How a nanobody meets the surface of TsaE

The surface this nanobody covers combines part of a beta sheet, a short helical stretch and neighbouring loops, with hydrophobic patches lying close to acidic side chains. It belongs to TsaE, a tRNA threonylcarbamoyladenosine biosynthesis protein from an unclassified Candidatus Dependentiae bacterium. All structures and binding outcomes here come from computer prediction, not from measurement.

Target sequence, possibly one domain of the protein: MIANKPIIYSLQELKNVVDSIHAQLQTCNVFTFTGPLGVGKTTLIRALLKKCGIEQSITSPTFTYVNIYKDNQGNTFHHFDLYRLNSLHDFVAAGFDEYLYLPNSWSFIEWPEIIMPILTHAVCHIVLDYDDSRRSLTMQIIK

Starting nanobody: QVQLQESGGGLVQPGGSLRLSCAASGTGSILLLLGWYRQAPGKERELVASIISDVLIIYAESVEGRFTISRDNVKNTLYLQMNSLKPEDTAMYYCRDTRDDSWGQGTQVTVSS

A model of the two together, with the target as the first chain:
């Protein structure tokens, strides 16, 4: 798997990063967000959901694993936070794997590492890290 | 909390090789978001390589093709094989578990003739 060149950005440049990720919704249904606590994963997902037309207050579903949002066009957006997930088995037993590829749906997943082995197609992996006072973002797409 | 211990640093001539190891121990760690970082004197710490769930591997452009990150899940050990070393690779090298934001104390790599 070959990573694209990283994008370096500040919070003031967030719109361009969100636009780049949003463009991938045409070809990917699952978006993973990895990176350290506080790097801005939730902020990025919030901005992305807002661009998708979701106006509700968005916070990470750390204890519920998933929050579900619907727009006026019949599209469904799942915001997962899997920080507290214990195993891939628990994810599947809860039926969450069935959400990932439903028609007209997209999933944005924080802390995806336990489930990454089952994410095999139409996936955009987004890796965030600090770069001095700014952030680095790398995207890798699995078709 | 995960405890991380790097080893394998040293003095090497340009063109040489070193293999760094990072042993992970402690309670409650998943060890699925691991990486090597380095910091040269007077510079900011930078990512060298990261391995995520054994699915995704990222290298800094400056080391791609020369360094290889890998892990041994049985031993809970992260490796960095460093080949074709250059003077600009001279730095303190740190292992990180990004999920817990845990860092080792570092191992020095010095590339000098």
């Amino acid at each position: 798997m070959i990573a694209n060149k990283p994008i370096i950005y500040s919070l003031q440049e967030l719109k361009n990063v969100v636009d780049s990720i949003h463009a991938q919704l045409q070809t990917c249904n699952v978006f993973t967000f990895t990176g350290p606590l506080g790097v801005g994963k939730t902020t990025l997902i919030r901005a992305l959901l807002k661009k998708c037309g979701i106006e509700q207050s968005i916070t990470s579903p750390t204890f519920t694993y998933v929050n579900i949002y619907k727009d006026n066009q019949g599209n469904t957006f799942h915001h997962f936070d899997l920080y507290r997930l214990n195993s891939l088995h628990d994810f599947v037993a809860a039926g969450f794997d069935e959400y990932l590829y439903l028609p007209n749906s997209w999933s944005f997943i924080e802390w995806p590492e336990i489930i990454m082995p089952i994410l095999t197609h139409a996936v955009c992996h987004i890796v965030l890290d600090y770069d001095d006072s700014r952030r680095s973002l790398t995207m890798q797409i699995i078709k | 909390q995960v405890q991380l211990q790097e080893s394998g640093g040293g003095l090497v001539q340009p063109g040489g090789s070193l293999r760094l190891s990072c042993a992970a121990s402690g309670t409650g760690s998943i060890l699925l978001l691991l990486g090597w970082y380095r910091q040269a004197p007077g510079k900011e710490r930078e990512l060298v390589a990261s391995i995520i769930s054994d699915v995704l591997i990222i290298y800094a452009e400056s080391v791609e093709g020369r360094f290889t990150i890998s892990r041994d899940n049985v031993k809970n050990t992260l490796y960095l094989q460093m080949n074709s070393l250059k003077p600009e690779d001279t730095a303190m090298y740190y292992c990180r578990d990004t999920r817990d934001d845990s860092w080792g104390q570092g191992t020095q790599v010095t590339v000098s003739s």

Numbering runs sequentially along each chain and follows no antibody scheme. Every mutant is made from, and compared with, the incumbent, the best nanobody so far.

1. Q: Is arginine 96 to glutamine an upgrade over the starting design for binding?

A: No, it is predicted to be a large downgrade. Arg96, in the CDR3 loop, forms a salt bridge with the target's Asp129, whereas neutral glutamine finds no lasting partner. A new backbone hydrogen bond from the binder's Ile57 to the target's Gln140 apparently cannot make up for the lost charge pair.

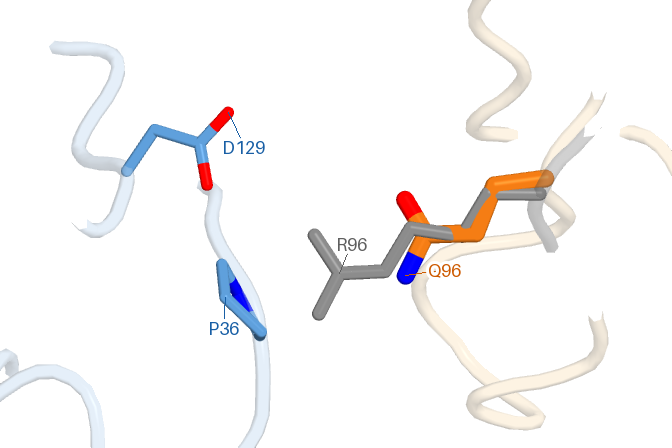
Arginine 96 to glutamine near the target's Pro36 and Asp129, with the old side chain gray, the new one orange and target residues blue. Dashes in these pictures mark polar contacts in a single prediction; the description keeps to bonds found in a majority of the models.

2. Q: Do leucine 33 to methionine, isoleucine 58 to valine and threonine 98 to tyrosine together improve binding?

A: No, they make predicted binding worse. In CDR1, Met33 keeps the target's Glu113 and also reaches Thr34 and Trp111, while Tyr98 in CDR3 meets the target's Pro36 as threonine does. In CDR2, the shorter Val58 only grazes the target's Val127 and Gln140. The binder's Ile52 loses Met116 and Val127, although Leu56 picks up the latter. Looser CDR2 packing may be the cost, but no single mutation can be blamed.

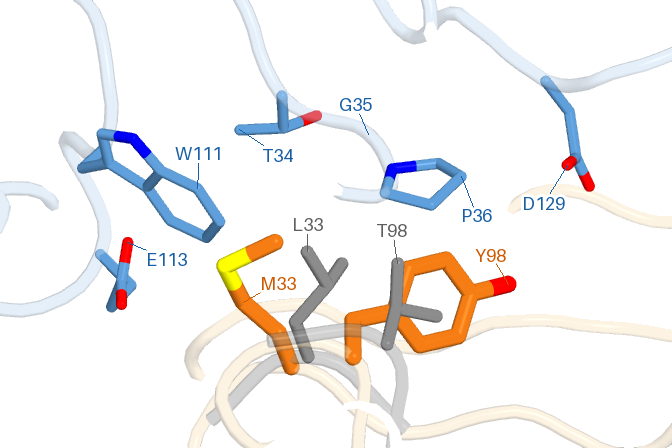
Leucine 33 to methionine and threonine 98 to tyrosine, with the target's Thr34, Pro36, Trp111 and Glu113.

3. Q: What does threonine 98 to isoleucine do to affinity for the target?

A: It raises predicted affinity, and this mutant becomes the incumbent. Both side chains rest against the target's Pro36, and the binder's Ile58 now also reaches Gln140. Isoleucine keeps threonine's branched shape but trades the hydroxyl for more hydrocarbon, which plausibly suits the nonpolar proline ring.

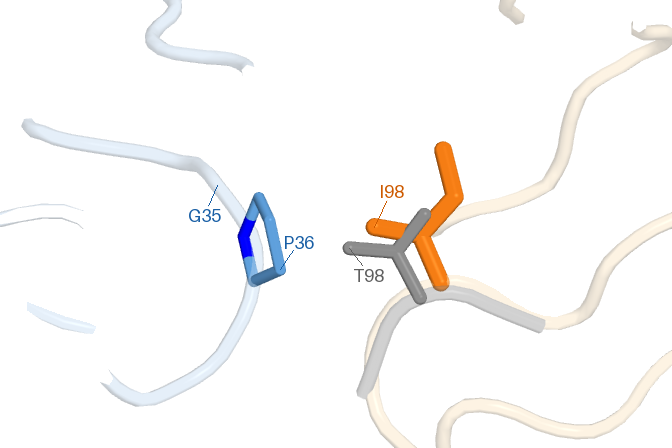
Threonine 98 to isoleucine beside the target's Gly35 and Pro36.

4. Q: Would the isoleucine 58 to leucine mutant be preferred over the incumbent?

A: No, the two are predicted to bind about equally well, so isoleucine stays. Either side chain lies against the target's Val127, Thr138 and Gln140. This part of the sheet seems indifferent to where an aliphatic side chain of this size branches.

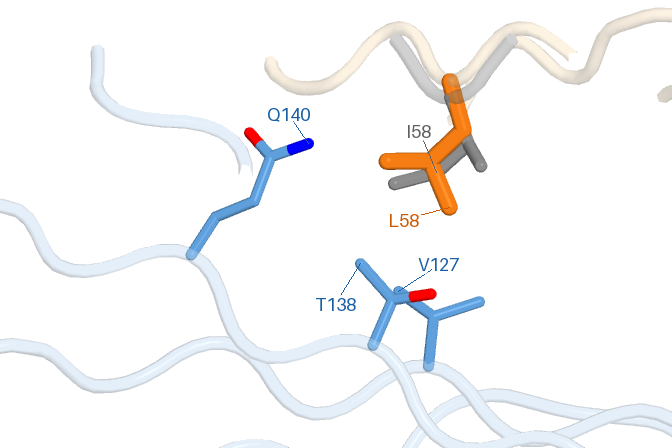
Isoleucine 58 to leucine with the target's Val127, Thr138 and Gln140.

5. Q: Is leucine 56 to lysine an upgrade over the incumbent?

A: No, it is a steep downgrade in predicted binding. Leu56, in CDR2, nestles among the target's Met1, Met116, His125 and Gln140. With lysine, the nanobody cannot be placed reliably on the target. A likely reason is that the site offers methionines to pack against but no acidic partner for a positive charge.

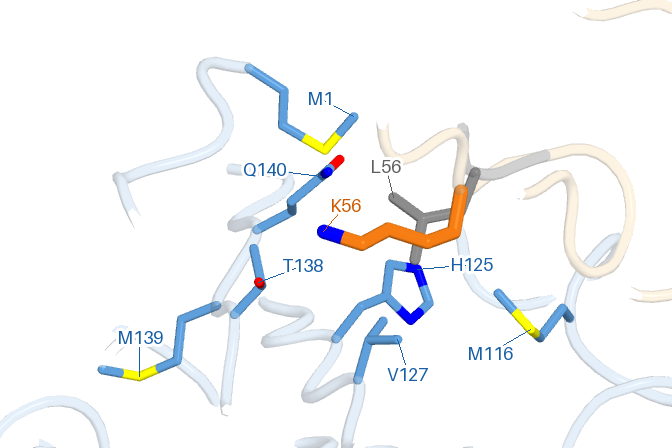
Leucine 56 to lysine, laid onto the incumbent's pose, near the target's Met1, Met116, His125 and Gln140.

6. Q: Do leucine 32 to isoleucine, leucine 33 to phenylalanine and isoleucine 57 to leucine improve binding?

A: No, predicted binding is much worse. Ile32 retains the target's Glu113 and Ile114, Phe33 adds Thr34 and Gly35 to its Glu113 contact, and Leu57 keeps the backbone hydrogen bond to Gln140. The binder's Arg99 even gains a salt bridge with Glu113. However, its Leu56 loses Met116, and its Glu44 presses against the target's like-charged Asp132. These shifts do not clearly explain so large a drop.

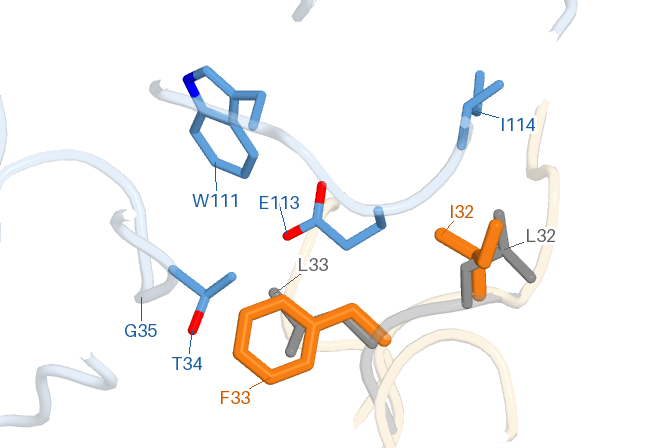
Leucine 33 to phenylalanine and leucine 32 to isoleucine, with the target's Thr34, Gly35, Glu113 and Ile114.

7. Q: What does arginine 96 to valine do to affinity?

A: It lowers predicted affinity sharply. Short, nonpolar valine cannot replace the salt bridge to the target's Asp129 and makes no stable contact of its own. The binder's Ile58 also slips off Gln140. As with glutamine, the missing positive charge is the likely cause.

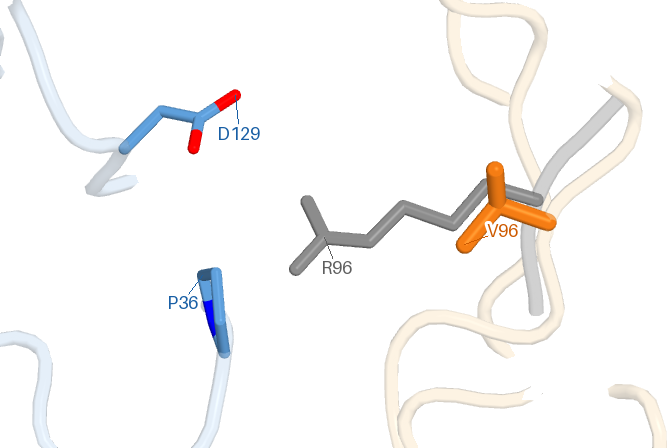
Arginine 96 to valine near the target's Pro36 and Asp129.

8. Q: Would the valine 55 to asparagine mutant be preferred for engaging the target?

A: No, the incumbent is predicted to bind far better. Val55, in CDR2, sits against the target's Met116, while asparagine only brushes Met1 and Gln140. The binder's Ile52 also loses Met116, its Ile30 loses Ile114, and its Ser53 gives up a hydrogen bond to the Glu113 backbone. A polar amide beside the methionine seems to loosen the hold on the whole helical stretch.

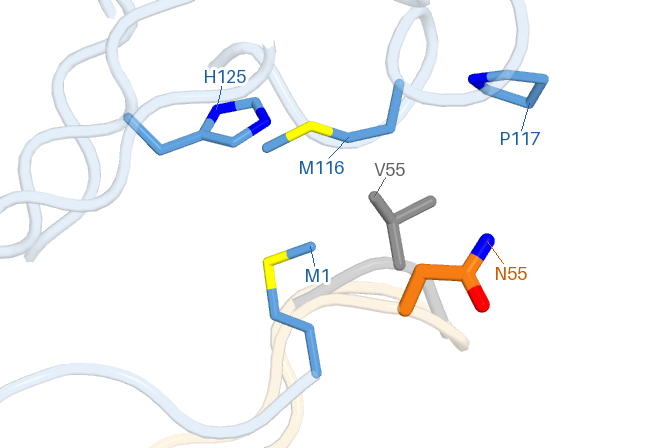
Valine 55 to asparagine near the target's Met1, Met116 and Pro117.

9. Q: Is the combination of isoleucine 52 to aspartate, serine 53 to threonine and valine 55 to leucine an upgrade?

A: No, it is a major predicted downgrade, with no dependable bound arrangement. In the incumbent, all three CDR2 residues touch the target's Met116, with Ile52 also covering Thr34 and Val127, and Ser53 bonding to the Glu113 backbone. Putting aspartate's charge against a largely hydrophobic patch is the obvious suspect, though the mutations are not tested separately.

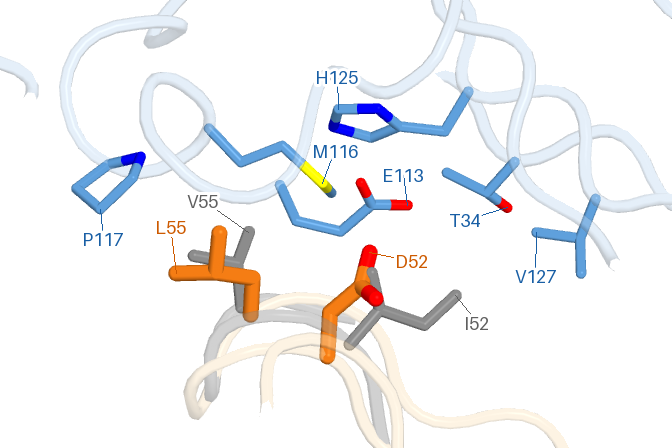
Isoleucine 52 to aspartate and valine 55 to leucine, laid onto the incumbent's pose, with the target's Thr34, Met116 and Val127.

10. Q: Does leucine 56 to phenylalanine improve binding?

A: No, it makes predicted binding far worse. The ring keeps the target's His125 and Gln140 but exchanges Met1 and Met116 for Ala3 and Val127. The binder's Glu64 gains the target's Ile2, while its Ile30 loses Ile114 and its Ile58 loses Gln140. Together with lysine, this suggests the site needs leucine's shape as well as its hydrophobicity.

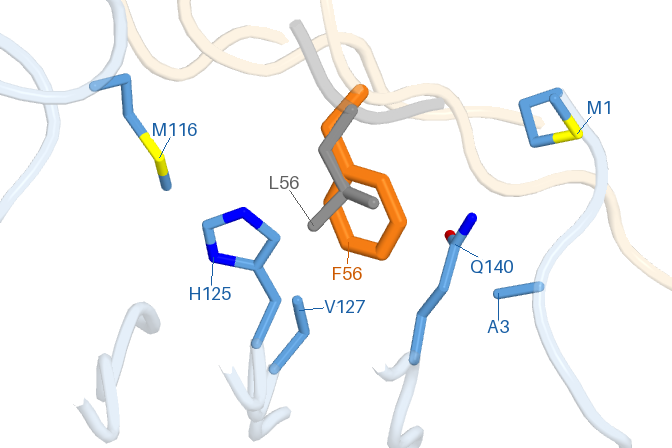
Leucine 56 to phenylalanine among the target's Met1, Ala3, Met116, His125, Val127 and Gln140.

11. Q: What does isoleucine 98 to serine do to affinity?

A: It lowers predicted affinity. Serine still touches the target's Pro36, but the binder's Leu33 loses Glu113 and its Ile58 loses Gln140. Serine and threonine both trail isoleucine, which fits a preference for a nonpolar side chain here.

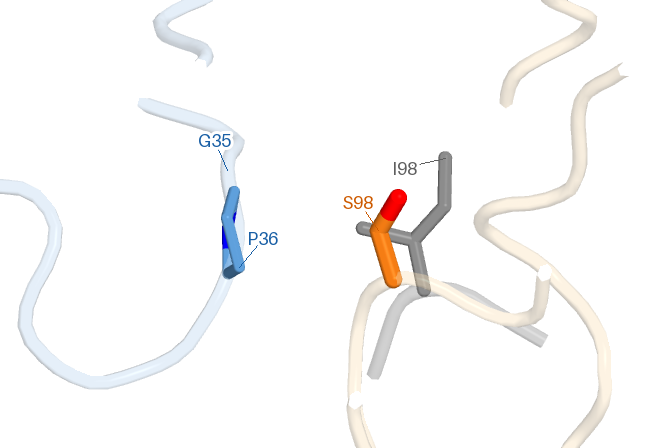
Isoleucine 98 to serine beside the target's Gly35 and Pro36.

12. Q: Would a mutant with leucine 32, isoleucine 58 and arginine 99 each changed to phenylalanine be preferred?

A: No, the incumbent is expected to bind much better, and the mutant's position on the target is uncertain. In the incumbent, Leu32 meets the target's Glu113 and Ile114, and Ile58 meets Val127, Thr138 and Gln140. Arg99 lies against Trp111 and Tyr83, hydrogen bonding to the tyrosine's backbone. The rigid rings may crowd these sites, but their individual effects are unknown.

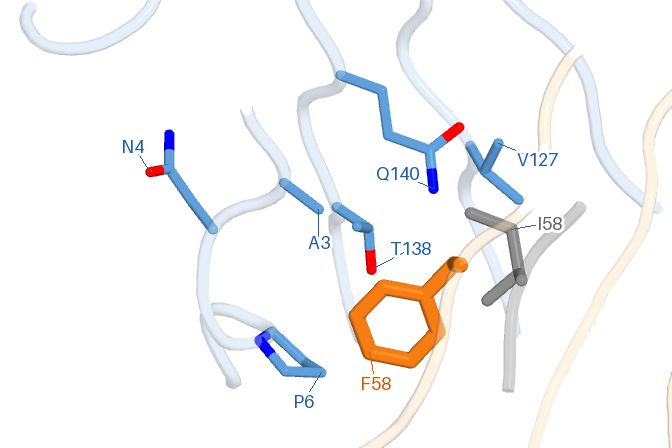
Isoleucine 58 to phenylalanine near the target's Val127, Thr138 and Gln140.

13. Q: Are leucine 33 to alanine, serine 53 to glycine and isoleucine 58 to leucine together an upgrade?

A: Yes, they are a predicted upgrade, and all three carry forward into the new incumbent. Ala33 and Gly53 only skim the target's helical stretch, giving up the serine's hydrogen bond. Leu58 keeps the target's Gln140 but moves from Val127 and Thr138 to Met1 and Ala3. The binder's Ile57 now pairs backbone to backbone with Met1, and its Tyr59 with Met1 and Ala3. Meanwhile, the binder's Tyr37 loses its hydrogen bond to Asp129, Arg99 loses its bond to Tyr83, and Ile98 leaves Pro36. Leu58 is about neutral alone, so the smaller side chains may let CDR2 settle against the target's N-terminus, though neither is tested by itself.

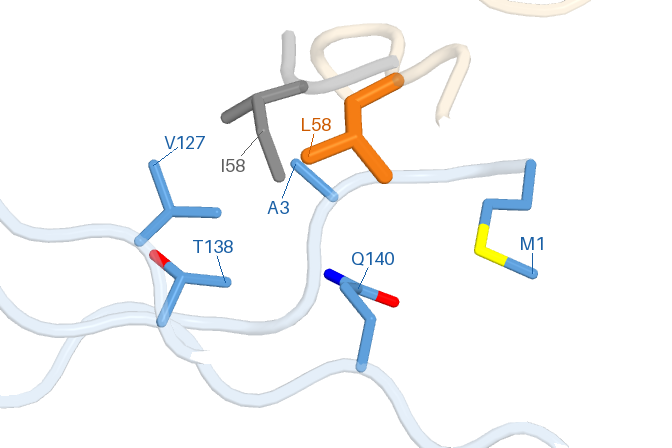
Isoleucine 58 to leucine with the target's Met1, Ala3, Val127, Thr138 and Gln140.

14. Q: Does arginine 96 to asparagine improve binding?

A: No, predicted binding is far worse, and no trustworthy pose emerges. Asparagine is too short and lacks the charge to reproduce the salt bridge with the target's Asp129. The new backbone pairing does not appear to make that bridge dispensable.

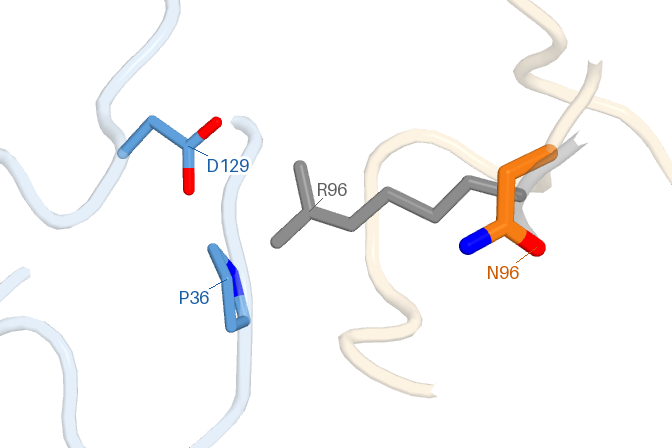
Arginine 96 to asparagine near the target's Pro36 and Asp129.

15. Q: What do glycine 53 to glutamine, tyrosine 59 to tryptophan and arginine 96 to lysine do to affinity?

A: They lower predicted affinity greatly. Lys96 preserves the salt bridge to the target's Asp129, the binder's Tyr37 bonds to that aspartate again, and Gln53 bonds to the Glu113 backbone. But Trp59 lies across the target's first three residues and moves its backbone pairing to Asn4. The binder's Ile57 loses its bond to Met1, and Leu58 shifts from Met1 and Ala3 to Asn4 and Val127. The displaced pairing may explain the drop, and lysine cannot be judged on its own.

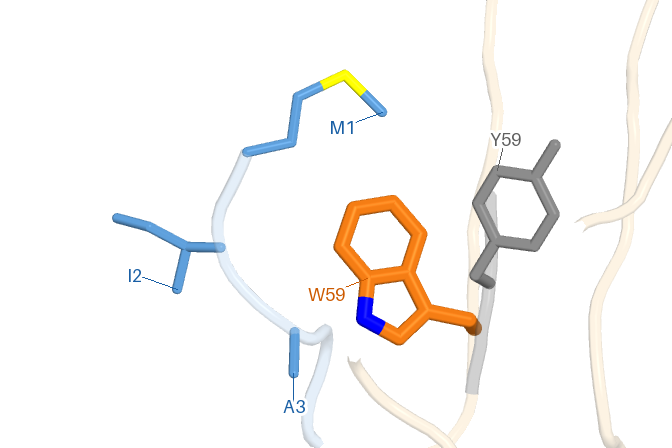
Tyrosine 59 to tryptophan beside the target's Met1, Ile2 and Ala3.

The best design overall is mutant 13, which carries leucine 33 to alanine, serine 53 to glycine, isoleucine 58 to leucine and threonine 98 to isoleucine. It is predicted to bind far better than the start, with a confidently modelled interface.

Final nanobody: QVQLQESGGGLVQPGGSLRLSCAASGTGSILLALGWYRQAPGKERELVASIIGDVLILYAESVEGRFTISRDNVKNTLYLQMNSLKPEDTAMYYCRDIRDDSWGQGTQVTVSS

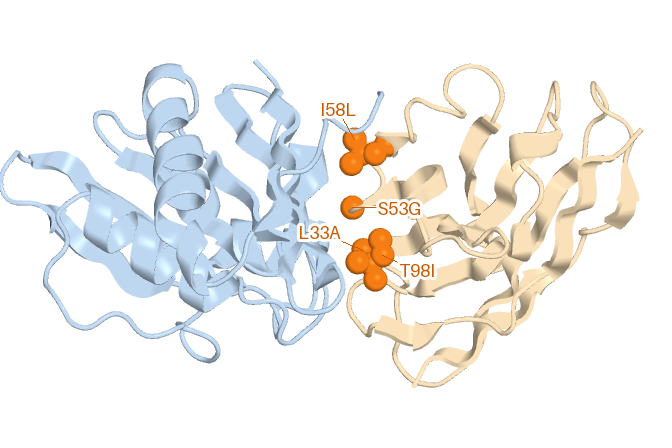
The whole final complex, with the target pale blue, the binder pale orange and side chains that differ from the start as orange spheres.

So what does TsaE want from a binder? The predictions favor arginine at binder position 96, paired with the target's Asp129. They favor aliphatic side chains at 52, 55 and 56 around the target's Met116, with Leu32 against Glu113 and Ile114. At 98, beside the target's Gly35 and Pro36, isoleucine beats threonine and serine. In the best design, small residues at 33 and 53 and leucine at 58 accompany backbone pairing of positions 57 and 59 with the target's N-terminus, while Arg99 forms a salt bridge with Glu113.

The predictions argue against neutral residues at 96, a polar amide at 55, and a positive charge or aromatic ring at 56. Every combination that introduces an aromatic side chain also fares worse, though the rings cannot be singled out. Added contacts are a poor guide on this surface unless the salt bridge to Asp129 and the packing around Met116 survive.